Interviewer: The target is a DUF7508 domain-containing protein from Bacteria candidate phyla.

Target sequence: MPIEGEWKKLDEQHIRMVPDFPGVYELGDILQEVIYIGKSDRLPQTLMKLLDRDDPCLRNAEFFRYKPVRDVDSEYNALIEEFKSEQGRLPRCNS

Starting nanobody, numbered sequentially along the chain: QVQLVESGGGLVQPGRSLRLSCAASGYISSKSLLAWYRQAPGKQRELVASIFGEDWTYYADSVKGRFTISRDNGKNTVYLQMNSLKPEDTAVYYCNVDPDDYWGQGTQVTVSS

Backbone model:
């Protein structure tokens, strides 16, 4: 199942409001197209590190969505396979 | 579209308790993330407690052990039980539903002698 709901701006204010759960997340570019699918044992910590923009591909990320899950690996694999099924490829920043 | 209405705030002495309620005007999925946030004058809004689904809870360190979040799906309501209140808990408390990003108007809690 894709991550549902409104895109949140990828900035410190919105990330600090994310509860400290394990989960999966998607990063979107300025057009809110998914460019990366990720997983985390501690969502706010992982998202905060993305603000450093050390990865050249991920510097185009402007938005995020997330879903708390207990089985991070299973949900991550499901998101990746669903994206591949729909788009015929991985998100451009996952390869 | 869901409207959220917080209630139960007030002026209380330190060490006392309050119970906040957040009533929703529409269906809230059992898979929604429900949360209480608070904002004190001059400060940024901060997360207080969250409940995901039926029983997966998170609490900020500042309230852990004193506050309890819960939900009653039959009443379409989220609660925050606030015990051992401190002056530092003074703030407007907001109810939130994610991922749909619904917010209430807030209820004031003032903890003062």
């Amino acid at each position: 199942m894709p991550i549902e709901g409104e895109w949140k701006k990828l900035d410190e204010q919105h990330i600090r409001m994310v509860p400290d759960f394990p989960g999966v997340y998607e990063l979107g570019d300025i057009l809110q197209e998914v460019i990366y699918i990720g997983k985390s044992d501690r969502l706010p910590q992982t998202l905060m590190k993305l603000l450093d923009r050390d990865d050249p591909c991920l510097r185009n990320a402007e938005f995020f969505r997330y879903k708390p899950v207990r089985d991070v690996d299973s949900e991550y694999n499901a998101l990746i396979e669903e994206f591949k099924s729909e788009q015929g490829r991985l998100p451009r920043c996952n390869s | 579209q869901v409207q959220l209405v917080e209630s139960g705030g007030g002026l209380v002495q330190p060490g006392r308790s309050l119970r906040l309620s957040c009533a929703a005007s529409g269906y809230i999925s059992s898979k929604s993330l429900l949360a209480w946030y608070r904002q004190a004058p001059g400060k940024q809004r901060e997360l207080v407690a969250s409940i995901f689904g039926e029983d997966w809870t998170y609490y900020a360190d500042s309230v852990k052990g004193r506050f309890t979040i819960s939900r009653d799906n039959g009443k379409n309501t989220v609660y925050l039980q606030m015990n051992s209140l401190k002056p530092e808990d003074t703030a407007v408390y907001y109810c939130n539903v994610d991922p749909d990003d619904y917010w209430g108007q807030g209820t004031q809690v003032t903890v003062s002698s």

Designer: All structures and binding outcomes here are computed, not measured.

Interviewer: What happens with G53F+T57I+D98Y?

Designer: Predicted binding is greatly improved, and this becomes the parent sequence. In CDR3, D98 had a salt bridge to target K8 and a hydrogen bond to target Y66. Y98 instead packs against Y66 and hydrogen-bonds to its backbone, while binder P99 loses target G5. In CDR2, position 53 still has no stable contact and 57 still grazes target F21. The tyrosine is a plausible cause, but the mutations arrive together, so none can take the credit.

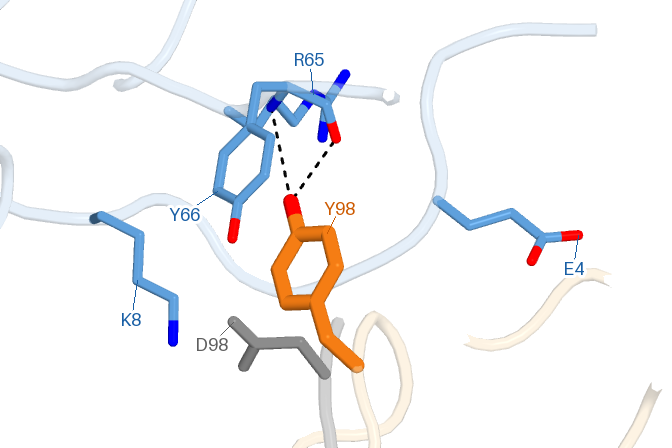
D98Y beside target E4, K8, R65 and Y66, with the old side chain gray, the new one orange and target residues blue. Here and below, any dashes link polar atoms that lie close in one sampled model; some don't hold up in repeat predictions, and the text doesn't count them.

Interviewer: And S50W, in CDR2?

Designer: Computed binding goes down sharply. Tryptophan touches target P19 and F21, as serine did, but binder L33, F52 and Y58 lose their contacts with F21, P68 and P19 respectively. The large ring probably crowds its neighbors off the target.

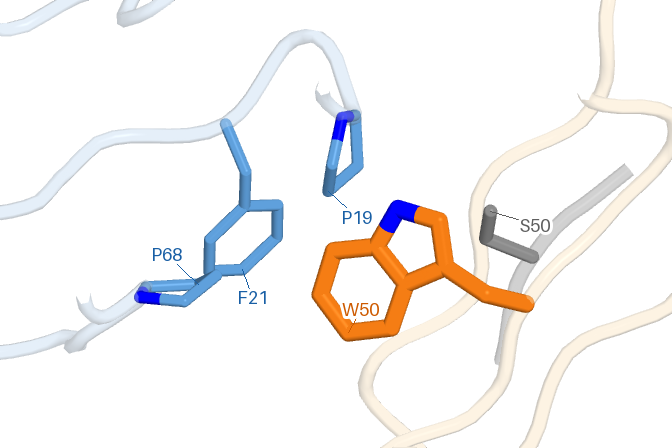
S50W with target P19, F21 and P68.

Interviewer: How does W56M fare?

Designer: It ranks better and is carried forward. This CDR2 tryptophan spread across target F21, P22, P68, V69 and R70. Methionine keeps only F21 and P22, and binder F52 now reaches F21. A slimmer, flexible hydrophobic side chain may let the neighboring ring settle in.

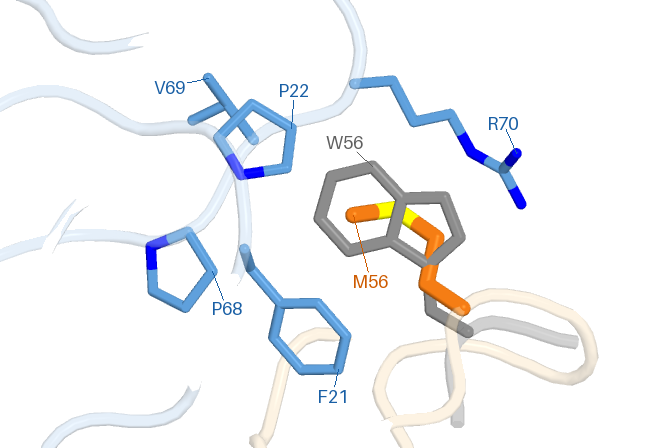
W56M with target F21, P22, P68, V69 and R70.

Interviewer: What about I28T, in CDR1?

Designer: The mutant underperforms in silico. Neither residue holds a contact with the target. Elsewhere, binder R45 gains target M17 and binder Y98 gains K67 and P68, while binder S50 and Y58 lose P19. Any effect seems indirect, perhaps through the shape of the loop.

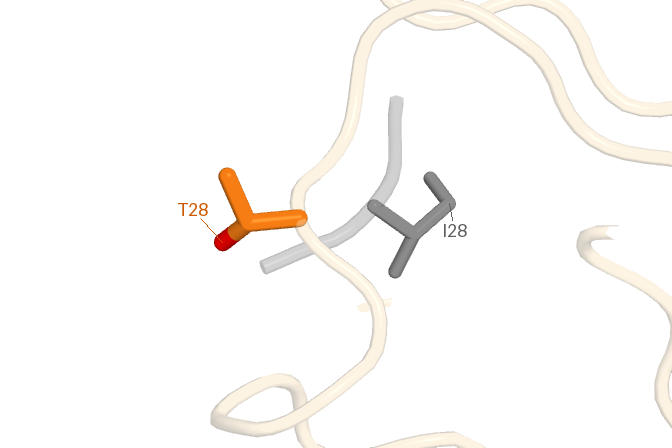
I28T, with the old binder laid onto the new pose and no target residue near enough to draw.

Interviewer: What does I57E+Y98L+D101E do?

Designer: It is predicted to bind much worse. Position 57 still brushes target F21, and E101 in CDR3 keeps the salt bridge to target K8 while adding packing there. L98 rests on target P19, giving up the packing and backbone hydrogen bond at Y66, and binder P99 moves from target E4 to Y66. I suspect the lost tyrosine, though this mutant doesn't isolate it.

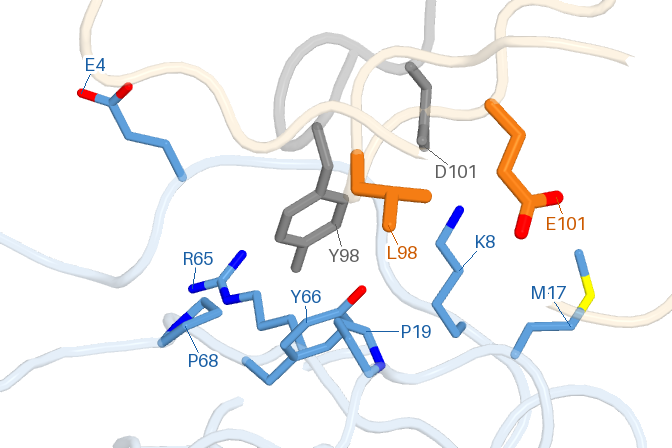
Y98L+D101E with target E4, K8, M17, P19, R65, Y66 and P68.

Interviewer: And L33I+F52M+D55W?

Designer: This ranks far worse than the parent sequence. In CDR1, position 33 trades target P19 for P68 while keeping F21. In CDR2, M52 retains only P68 of the F21, P68 and V69 patch that phenylalanine covered, and W55 replaces a salt bridge to target R70 with packing. Binder S50 and Y58 also lose P19, and binder M56 loses P22. Both hydrophobic fit and charge pairing change, so the blame can't be assigned.

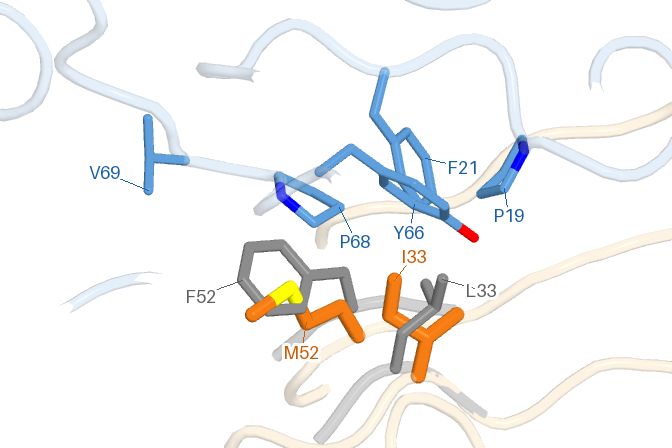
L33I+F52M with target P19, F21, Y66, P68 and V69.

Interviewer: What does L33I do alone?

Designer: Predicted binding is reduced, though less than with the combination. Leucine lay against target P19 and F21, whereas isoleucine reaches only P68, and binder Y58 loses P19. Isoleucine is just as hydrophobic but branches nearer the backbone, so shape is the likely issue.

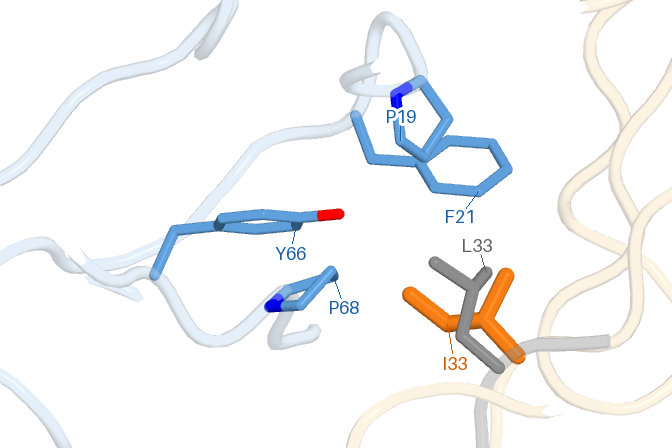
L33I with target P19, F21, Y66 and P68.

Interviewer: How about S30R, in CDR1?

Designer: Predicted binding is essentially unchanged, and the parent sequence stays. Neither serine nor arginine engages the target, so the new charge presumably faces solvent.

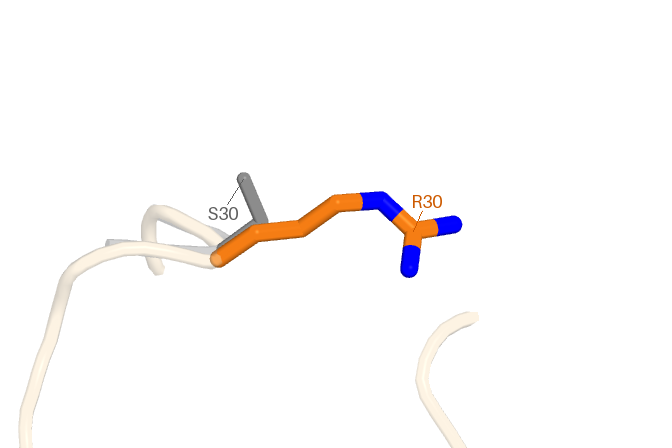
S30R, with no target residue near enough to draw.

Interviewer: What comes of F53L?

Designer: It outperforms the parent sequence in silico and replaces it. By this stage binder F53 packs against target R70. Leucine only skims that arginine, while binder L33 gains target Y66. Less bulk here may let the nanobody sit better on the nearby strand.

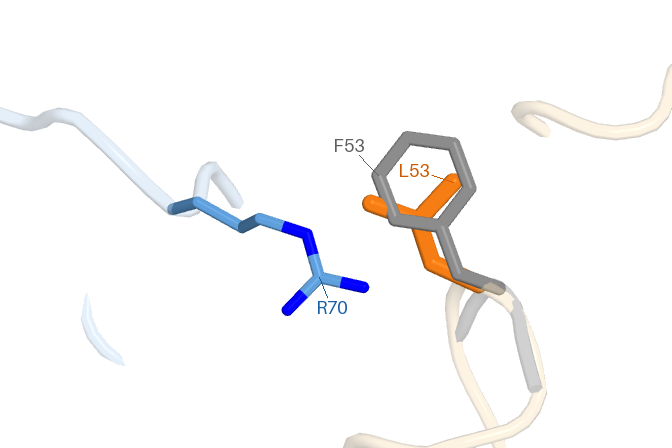
F53L with target R70.

Interviewer: And F52V+I57F+P99K?

Designer: Computed binding drops steeply. V52 keeps target F21 but loses P68 and V69, and F57 only grazes F21, as isoleucine did. In CDR3, K99 keeps proline's packing on target E4 and adds a salt bridge to it. That pairing evidently doesn't offset the costs, which could include the smaller side chain at 52 or a looser loop without proline.

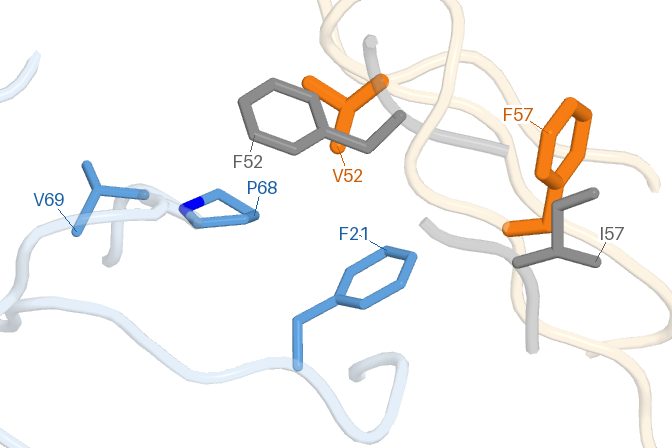
F52V+I57F with target F21, P68 and V69.

Interviewer: What happens with Y98G?

Designer: The mutant ranks far worse. Glycine loses both the packing and the backbone hydrogen bond at target Y66. Binder P99 leaves target E4, packs on Y66 and forms a backbone hydrogen bond to K8. This suggests that the tyrosine anchors CDR3, which rearranges without it.

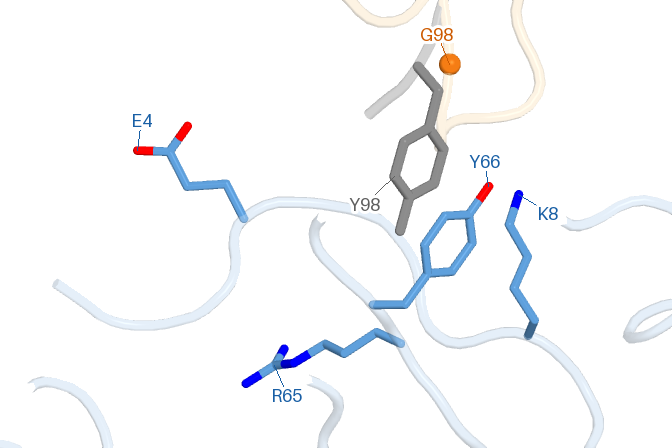
Y98G with target E4, K8, R65 and Y66.

Interviewer: And Y98W?

Designer: Predicted binding is greatly reduced. Tryptophan preserves both interactions with target Y66 and extends to K67 and P68, but binder L33 loses Y66 and binder Y58 loses P19. Taken with the glycine result, the site seems to need a ring of tyrosine's size, since a larger one may disturb the surrounding packing.

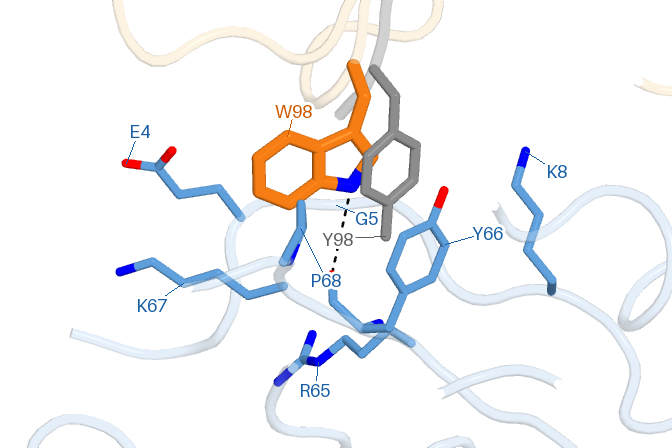
Y98W with target E4, G5, K8, R65, Y66, K67 and P68.

Interviewer: What about I57R?

Designer: It ranks about level with the parent sequence and isn't kept. Arginine, like isoleucine, makes only glancing contact with target F21, so this position appears to contribute little.

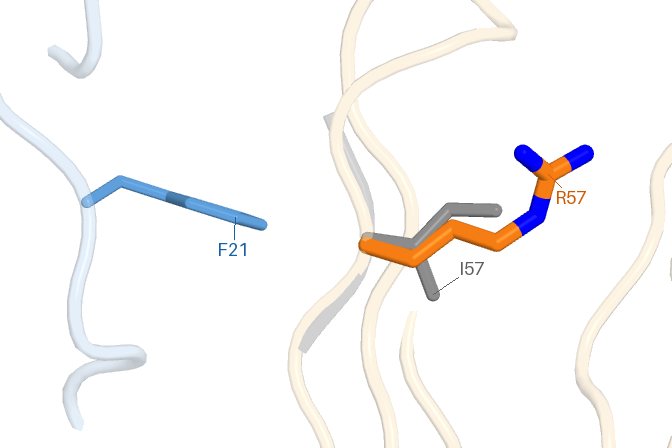
I57R with target F21.

Interviewer: How does M56D fare?

Designer: It is predicted to bind far worse, and the pose shifts. Methionine lay on target F21 and P22, whereas aspartate ends up against M17, in a salt bridge with target K8. Binder S50 loses P19 and F21, and binder L33 loses Y66. A short, charged side chain probably can't be accommodated on the original hydrophobic patch.

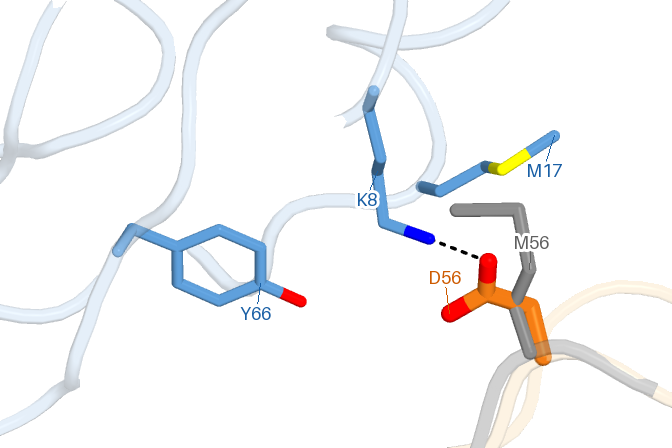
M56D with target K8, M17 and Y66, the old binder laid onto the new pose.

Interviewer: What does F52V do alone?

Designer: Computed binding goes down. Phenylalanine covered target F21, P68 and V69, while valine just brushes F21 and P68. Binder M56 spreads onto P68 and V69 and binder D55 gains a backbone hydrogen bond to R70, but binder L33 loses P68. The neighbors apparently can't make up for the missing ring.

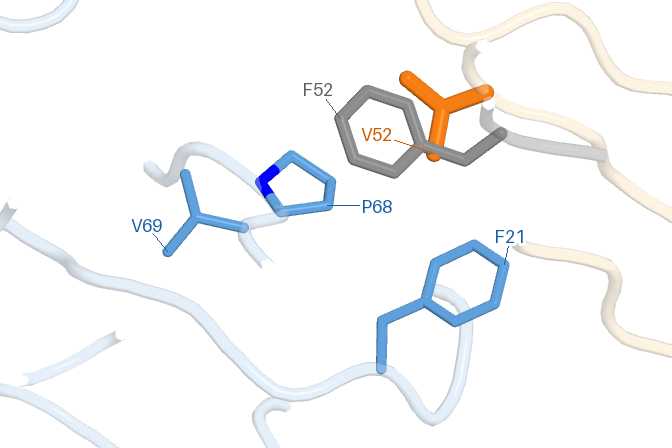
F52V with target F21, P68 and V69.

Interviewer: And M56W, now with leucine at 53?

Designer: It underperforms in silico. Tryptophan again adds target P68, V69 and R70 to F21 and P22, but binder L33 loses Y66 and P68, and binder F52 loses V69. That agrees with the earlier comparison, and suggests its reach comes at its neighbors' expense.

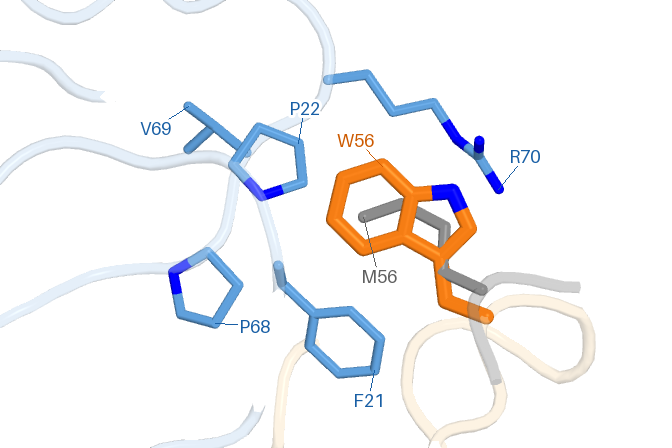
M56W with target F21, P22, P68, V69 and R70.

Interviewer: What comes of P99S?

Designer: Predicted binding falls a long way. Proline packed on target E4, while serine only skims E4 and G5. Binder Y98 picks up target K67 and P68 and a hydrogen bond to the backbone of E4. Proline restricts the backbone, so its likely role is to hold CDR3 in shape.

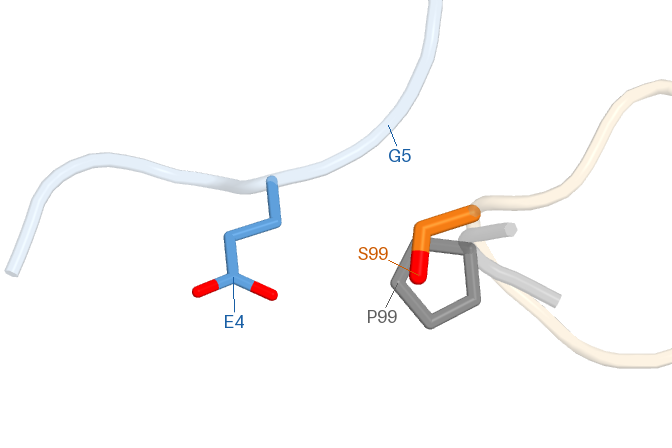
P99S with target E4 and G5.

Interviewer: And P99M?

Designer: This ranks far worse too. Methionine leaves target E4 to pack on K8, H14, M17, V18 and Y66, with a backbone hydrogen bond to K8. Meanwhile binder Y98 loses its packing and hydrogen bond at Y66. With small and large replacements both faring poorly, proline's rigidity is a reasonable explanation.

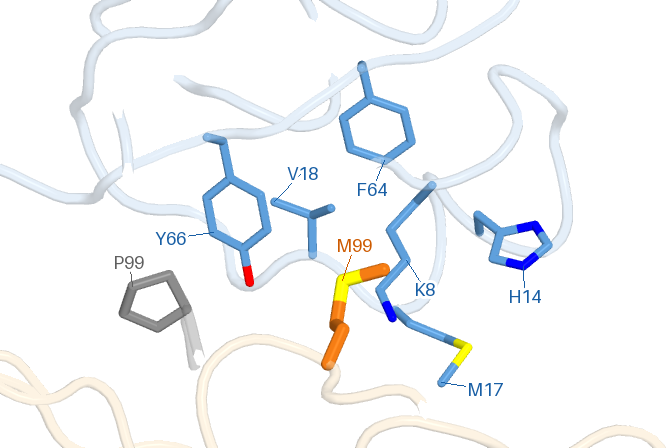
P99M with target K8, H14, M17, V18, F64 and Y66, the old binder laid onto the new pose.

Interviewer: Which design comes out best overall?

Designer: The parent sequence reached with F53L, which carries G53L+W56M+T57I+D98Y relative to the start. It is predicted to bind far better than the starting nanobody, and its modelled interface is confident.

Final sequence: QVQLVESGGGLVQPGRSLRLSCAASGYISSKSLLAWYRQAPGKQRELVASIFLEDMIYYADSVKGRFTISRDNGKNTVYLQMNSLKPEDTAVYYCNVYPDDYWGQGTQVTVSS

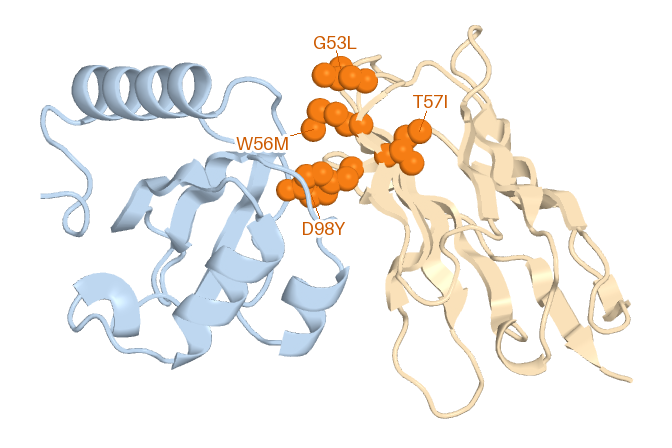
The whole final complex, with the target pale blue, the binder pale orange and side chains that differ from the start as orange spheres.

Interviewer: What does this target want from a binder?

Designer: The predictions favor closely fitted, mostly hydrophobic packing over the target's P19 to P22 loop and the strand bearing Y66 and P68. On the binder, that means leucine at 33, a small residue at 50, phenylalanine at 52 and methionine at 56, with leucine preferred to phenylalanine at 53. In CDR3, they favor tyrosine at 98 against target Y66, followed by proline at 99.

The modelled interface also has binder Y58 on target P19, D20 and F21, and framework Y37, L47 and W103 on the helix residue M17. Binder D55 and D101 form salt bridges with target R70 and K8. None of these was changed alone, so their importance is less certain. Positions 30 and 57 tolerate arginine, but 28 prefers isoleucine to threonine despite making no stable contact.

The predictions argue against tryptophan at 50, 56 or 98, aspartate at 56, isoleucine at 33, valine at 52, glycine at 98 and replacing the proline at 99. Extra contacts from one side chain tend not to help when its neighbors lose theirs.